The target is a DUF4174 domain-containing protein from unclassified Theionarchaea.

Target sequence: MLALLVCALMMTSGLERSFFLEDDHPVCLVVVPDDASFSDLLTATQIAQEIVDLAGNGCPFSLIRFAGEISRQDTAEYNLILLGETGLELKGKSVKVAEGLYLLEDFFGTERDVLVVEDPQSLIEMLQDL

Starting nanobody, numbered sequentially like the target: QVQLQESGGGLVQPGGSLRLSCAASGSTFSINEIGWYRQVPGKERELVATIERSGKTYFADSARGRFTISRGNAKNTVYLQMNNLKPEDTAVYYCWSLSLRYGLSDTWGQGTQVTVSS

Predicted complex (target, then binder):
Amino acid sequence: MLALLVCALMMTSGLERSFFLEDDHPVCLVVVPDDASFSDLLTATQIAQEIVDLAGNGCPFSLIRFAGEISRQDTAEYNLILLGETGLELKGKSVKVAEGLYLLEDFFGTERDVLVVEDPQSLIEMLQDL
Amino acid sequence: QVQLQESGGGLVQPGGSLRLSCAASGSTFSINEIGWYRQVPGKERELVATIERSGKTYFADSARGRFTISRGNAKNTVYLQMNNLKPEDTAVYYCWSLSLRYGLSDTWGQGTQVTVSS
Repeated sequence: MLALLVCALMMTSGLERSFFLEDDHPVCLVVVPDDASFSDLLTATQIAQEIVDLAGNGCPFSLIRFAGEISRQDTAEYNLILLGETGLELKGKSVKVAEGLYLLEDFFGTERDVLVVEDPQSLIEMLQDL
Repeated sequence: QVQLQESGGGLVQPGGSLRLSCAASGSTFSINEIGWYRQVPGKERELVATIERSGKTYFADSARGRFTISRGNAKNTVYLQMNNLKPEDTAVYYCWSLSLRYGLSDTWGQGTQVTVSS
């Protein structure tokens, strides 16, 4: 009973497989700034590849969006992973879930979350450990 | 920041027409989607119509066929043309925008009253 309570509390503060996939189908988008650098695009591709590898199939480029391409429907269908300077002001409204990783639960009122990524390497390592 | 200012509300007879305008200012090149919701007192806001940066539009069933949405040439103004208005269209109409630019999410205008009554 106590161990289950402690596990439940720890799970509510971390990222789980269900943030990235539902039944091996990606339910997240990797969002880059509209003026993303080549380095930003390489980083986004690395993260998307880890998600595709976790799913066991797919194309990483299908998960990447420029911030200006995100629609109201996207905020209902997908969790959003915000890379680069996108969303840095949102850190004050977020819960830190790992070094350089900040989560906003149900941010748009659609039951989908937003992950603000200050340190992409932390996310890559987390994905590799899932 | 994006600021939204509605105009064009007012009193109109059933069967009449009204054109709402929403002027966006601030970081407007960052607007992903913009449009209109409405609210009857005591009820939740409901979607009426939106338009994406791409030009793709969405309409609630109650608006389809009677309302049109468009952007101005500079794309900083959004218009809602409402035709064949009915008493049940009476509400406060809010301009709404979505922006995923740094530090922003969604934004609401102050609202404009539309009253359809004889």

Everything we say here about structures and binding comes from computation, with nothing measured.

## Variant 1: positions 52 and 102

We begin with E52Y and Y102G, which give a poorer predicted binder than the start, our baseline. In the nanobody's CDR2 loop, E52 rests against target S71, while Y102 in CDR3 grazes target E89. The variant cannot be placed reliably on the target, and these modest contacts don't tell us why.

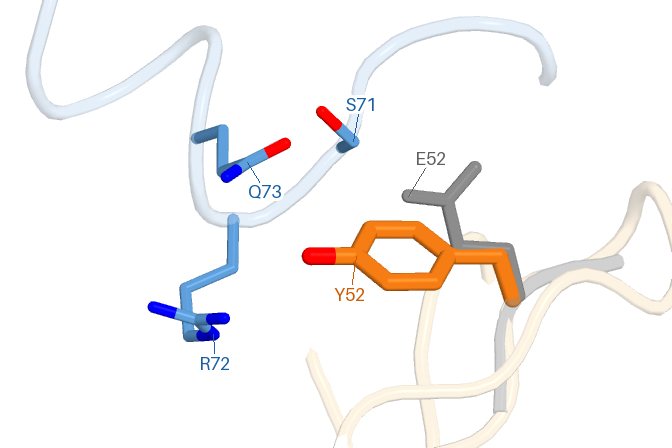
E52Y is overlaid on the baseline pose, with the old side chain gray, the new one orange, and target S71, R72 and Q73 blue. The close-ups each come from a single predicted structure, whose polar contacts are dashed; the text goes by what most predictions agree on, which may be fewer bonds.

## Variant 2: positions 33 and 50

With E33S and T50I, predicted affinity decreases. E33 in CDR1 hydrogen-bonds to the backbone of target R72, a residue that binder T50 just brushes. Serine may be too short to preserve that bond, but we have no dependable structure to check.

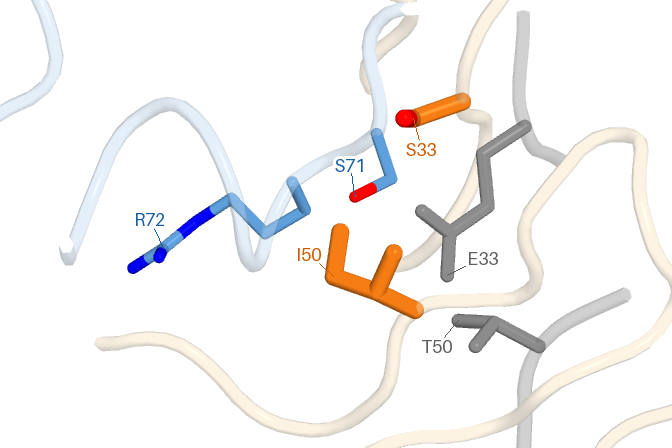
E33S and T50I appear beside target S71 and R72.

## Variant 3: positions 98 and 100

Next come L98F and L100G, and the modelled interface deteriorates. Both CDR3 leucines lie against target F108, with L98 also meeting target S71 and L100 meeting target I70. Adding a ring at one position and stripping the other could spoil this hydrophobic fit, though the new arrangement is uncertain.

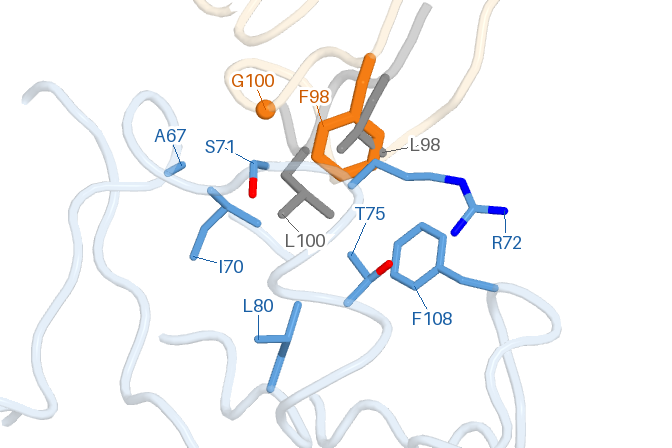
L98F and L100G are shown with target I70, S71 and F108.

## Variant 4: positions 100 and 102

L100V with Y102N makes a far better predicted binder, and this becomes the baseline. The smaller valine sits against target A67 and I70, where leucine met I70 and F108. Binder N102, like the tyrosine, only skims target E89.

Elsewhere, binder L47, R101 and D106 gain contacts with target R72, D34 and F108, respectively, while binder R53 loses its salt bridge to D34. Perhaps the smaller side chains let CDR3 settle differently, but we cannot credit either change alone.

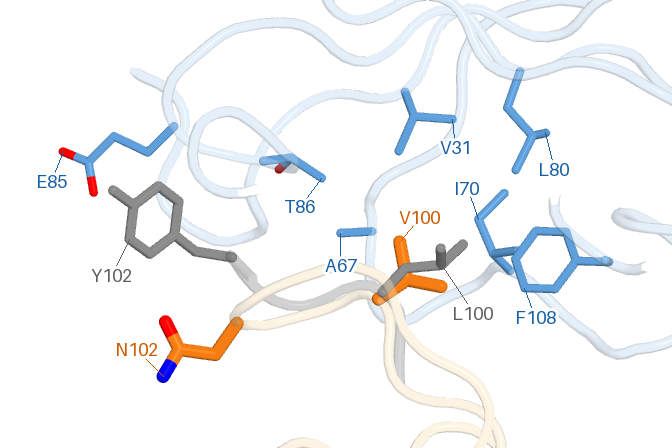
L100V and Y102N appear with target A67, I70, T86 and F108.

## Variant 5: positions 32 and 58

Predicted affinity decreases sharply with N32M and Y58I. Binder N32 hydrogen-bonds to the target backbone at A67 and I70, and binder Y58 leans on target R72. No convincing complex emerges. Methionine lacks asparagine's amide, which is a plausible cause, although losing the aromatic ring may also matter.

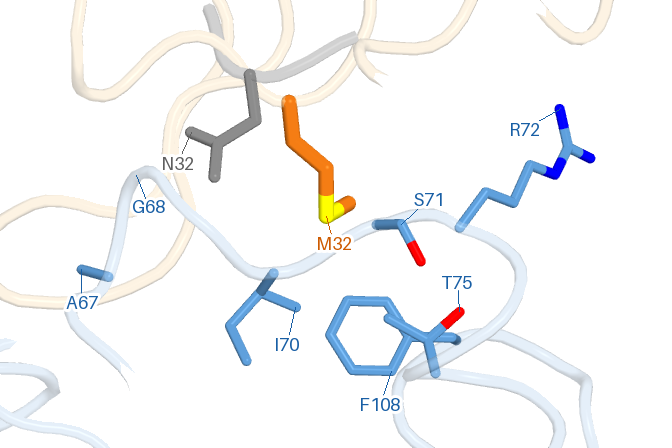
N32M is shown near target A67, G68 and I70.

## Variant 6: positions 33 and 101

E33Y and R101N yield a much poorer predicted binder. The baseline has salt bridges from binder E33 to target R72 and from binder R101 to target D34. Neutral replacements can form neither, which may explain why the variant finds no clear placement.

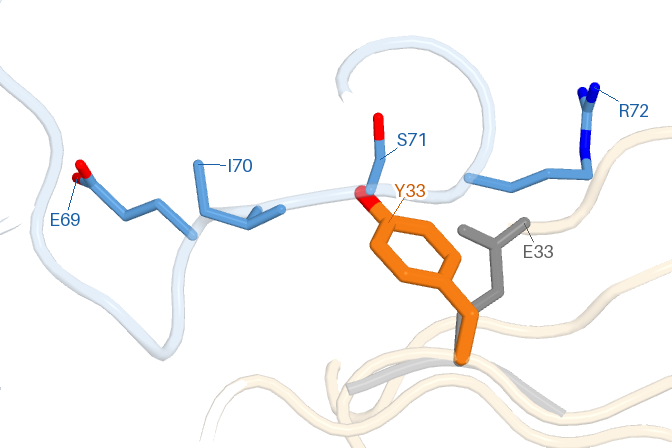
E33Y is laid onto the baseline pose beside target S71 and R72.

## Variant 7: positions 58 and 105

Under Y58W and S105L, the modelled interface deteriorates badly. Binder Y58 contacts target R72, while binder S105 hardly reaches target F108. Both replacements are bulkier, so crowding is possible, but without a trustworthy complex that remains a guess.

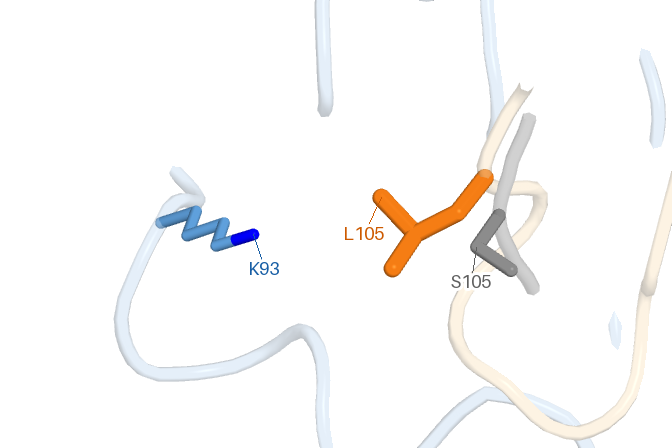
S105L appears with target K93.

## Variant 8: positions 50 and 98

Now take T50Q and L98K: predicted affinity decreases steeply. Binder T50 is peripheral to target R72, but binder L98 nestles among target S71, T75 and F108. A lysine there would probably pay to bury its charge, although the variant's geometry is unresolved and T50Q may contribute.

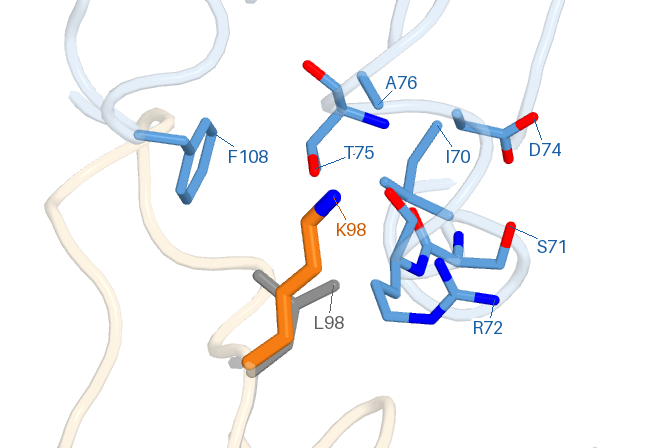
L98K is superimposed on the baseline pose among target S71, T75 and F108.

## Variant 9: positions 32 and 104

The variant carrying N32W and L104I is a far poorer predicted binder. Tryptophan removes the small amide facing the target backbone. Meanwhile, binder L104 occupies a hydrophobic patch of target L82, L90, F107, F108 and V114, where isoleucine's branching might fit less well. With no reliable complex, either change could be responsible.

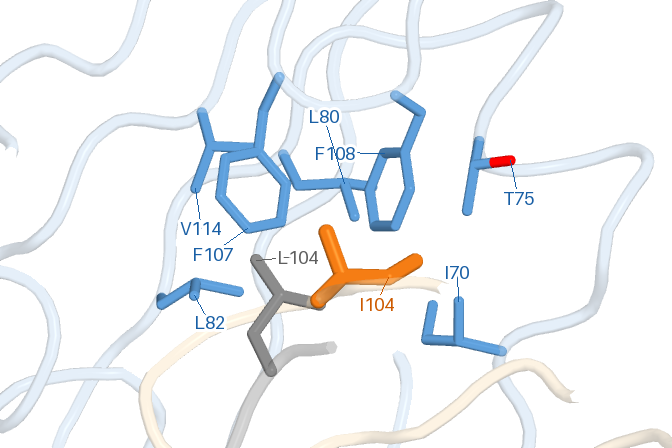
L104I is overlaid on the baseline pose near target L82, F107, F108 and V114.

## Variant 10: positions 101 and 106

With R101E and D106H, the modelled interface improves, and both changes join the baseline. Histidine keeps aspartate's contact with target F108, and adds packing against target F107 and a hydrogen bond to its backbone. A ring plausibly suits these aromatic neighbours better than a carboxylate.

Binder E101 gives up arginine's salt bridge to target D34 and has no consistent partner, so its own contribution is unclear. Binder L104 trades target L90 and F107 for I70 and a backbone hydrogen bond with T86, while binder N102 closes on target E89.

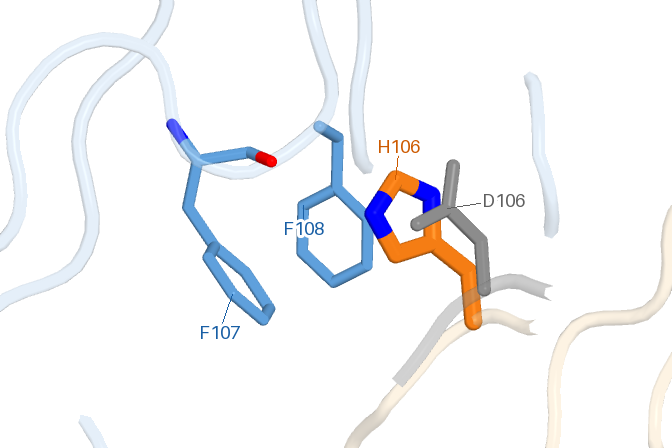
D106H is shown with target F107 and F108.

## Variant 11: positions 50 and 105

Predicted affinity decreases with T50E and S105N. Binder E50 turns a marginal contact into a salt bridge with target R72, but binder E33 loses its own, suggesting that the glutamates compete. Binder N105 makes only glancing contacts, and binder H106 loses its hydrogen bond to target F107. A new salt bridge, then, need not be a net gain.

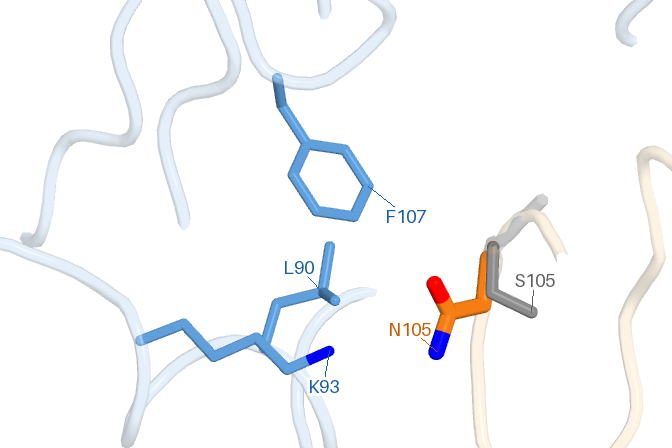
S105N appears near target L90, K93 and F107.

## Variant 12: positions 52 and 102

E52K plus N102G is a poorer predicted binder. Lysine, like the glutamate, only brushes target S71, and glycine loses most of asparagine's contact with target E89. That loss, or a floppier loop, may outweigh the contact binder Y58 regains with target R72, though the charge reversal could matter too.

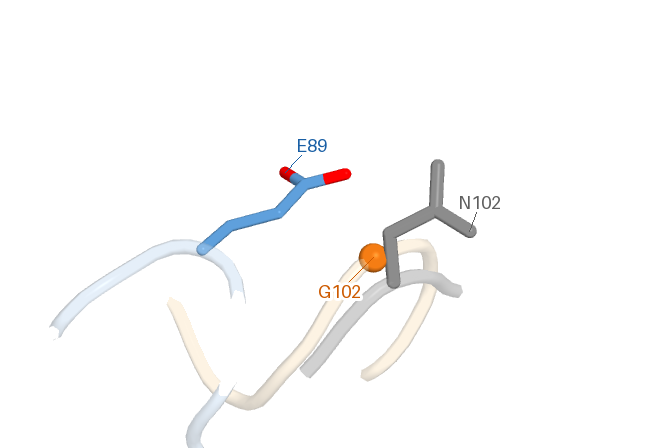
N102G is shown beside target E89.

## Variant 13: positions 58 and 104

The modelled interface deteriorates severely with Y58F and L104N. Binder Y58 now only grazes target R72 and Q73, whereas binder L104 presses against target I70 and bonds to the T86 backbone. Polar asparagine may suit that greasy neighbourhood poorly, but there is no settled structure to confirm it.

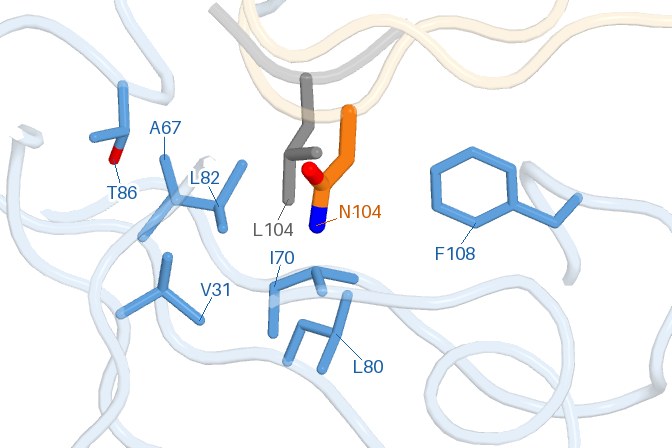
L104N is laid onto the baseline pose near target I70, L82 and T86.

## Variant 14: positions 32 and 104

N32G and L104G produce a much poorer predicted binder, with no well-defined position on the target. The changes remove both the amide that bonds to target A67 and I70 and the leucine that covers I70. Two glycines may also loosen the loops.

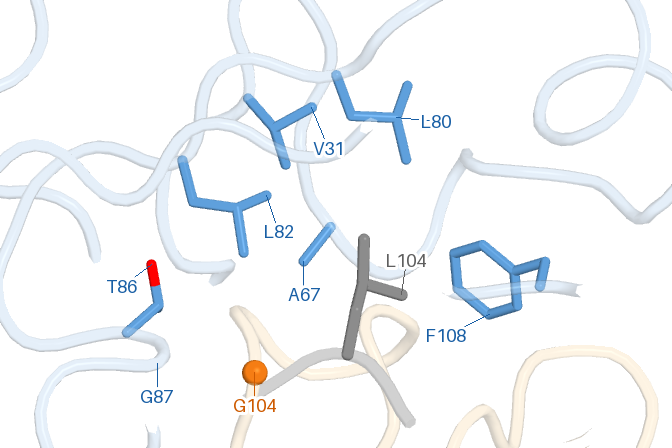
L104G appears with target L82, T86 and F108.

## Variant 15: positions 33 and 105

With E33N and S105I, predicted affinity decreases greatly, and the binding arrangement becomes uncertain. Asparagine is shorter than glutamate and uncharged, so it cannot keep the salt bridge to target R72. That seems the likelier cause, since binder S105 scarcely meets target F107 and F108, but isoleucine's bulk could also interfere.

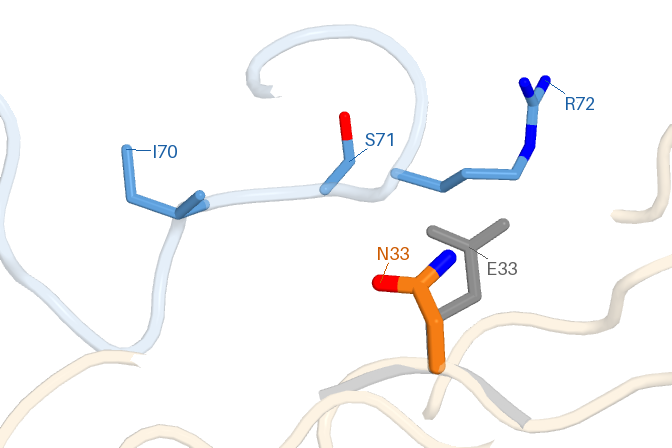
E33N is superimposed on the baseline pose beside target I70, S71 and R72.

## Variant 16: positions 32 and 96

After N32R and W96I, the modelled interface deteriorates drastically. A long, charged arginine replaces the compact amide beside target G68, and target R72 loses the tryptophan ring it lay against. Either could account for the absence of a credible complex.

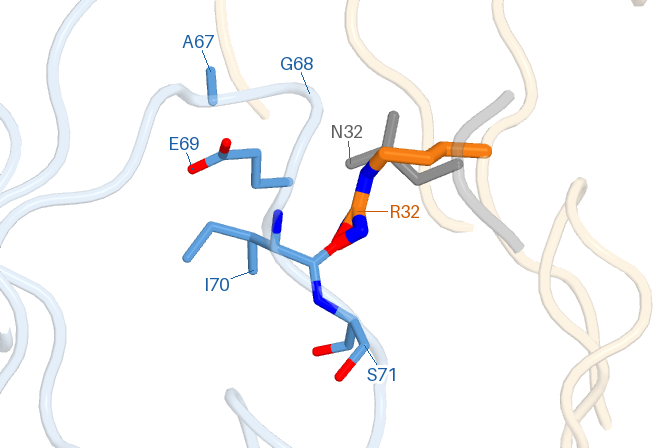
N32R is shown with target A67, G68 and I70.

## Variant 17: positions 28 and 104

Predicted affinity increases with T28I and L104P, so we carry both forward. Neither residue at binder position 28 holds a steady target contact. Proline leaves target I70 for the hydrophobic L82, L90 and F107, and the backbone hydrogen bond to target T86 disappears. Its ring may brace CDR3 while supplying nonpolar contact, although the change is not tested alone.

Binder R53 also recovers its salt bridge to target D34, and binder V100 regains target I70. The gain comes despite a few lost contacts and binder E101 approaching the like-charged D34.

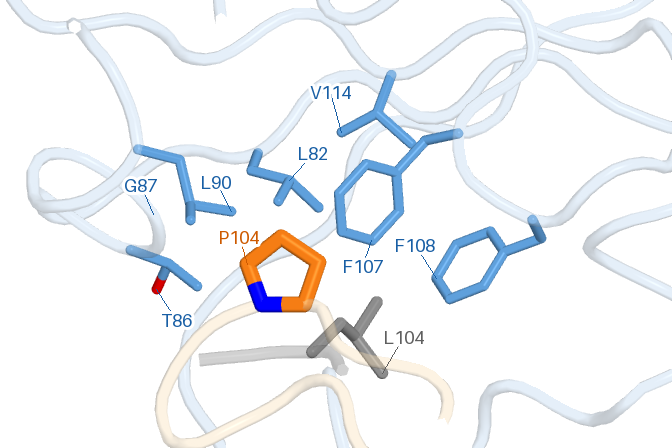
L104P appears among target L82, L90 and F107.

## Variant 18: positions 33 and 53

E33Y with R53I gives a far poorer predicted binder. The salt bridges to target R72 and D34 both vanish, and the nanobody docks differently, with Y33 against target F61 and I53 lacking a steady partner. This suggests that the charge pairs help set its orientation.

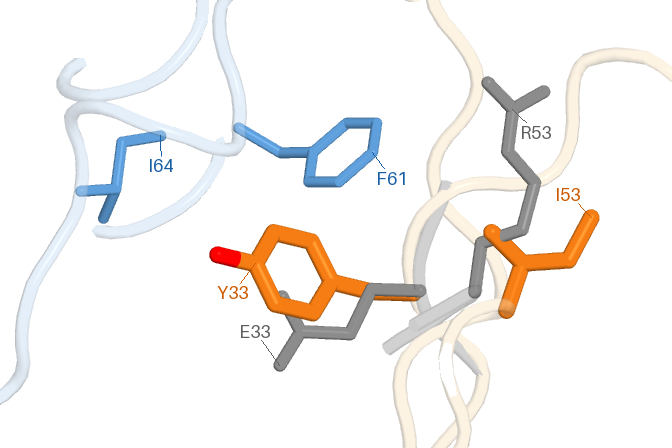
E33Y and R53I are shown with target F61 and I64, with the old binder laid onto the new pose.

## What the target wants

The best design is variant 17, a far better predicted binder than the start, with a confidently modelled interface. It carries T28I, L100V, R101E, Y102N, L104P and D106H.

Final sequence: QVQLQESGGGLVQPGGSLRLSCAASGSIFSINEIGWYRQVPGKERELVATIERSGKTYFADSARGRFTISRGNAKNTVYLQMNNLKPEDTAVYYCWSLSVENGPSHTWGQGTQVTVSS

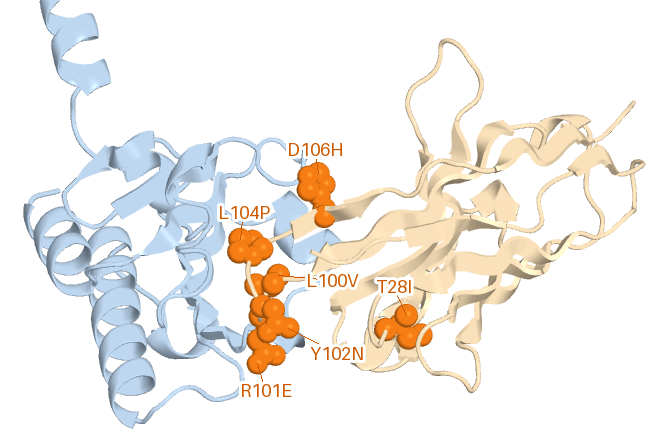
The final complex shows the target in pale blue, the binder in pale orange, and side chains changed from the start as orange spheres.

The predictions favor a precise polar anchor in CDR1: a small amide at binder position 32 for the target backbone at A67 and I70, and glutamate at 33 for target R72. Binder W96 and L47 flank that arginine, while binder R53 offers a positive charge to target D34.

In CDR3, they favor compact hydrophobic side chains: L98 against target T75 and F108, V100 against target A67 and I70, and P104 against target L82, L90 and F107. Binder H106 adds a hydrogen-bonding ring beside target F107 and F108.

Because every change comes paired, the warnings are inferences. The predictions argue against replacing binder N32 or E33, putting charge or extra bulk at 98, using glycine at 100 or 104, making 104 polar, or adding a rival acid at 50.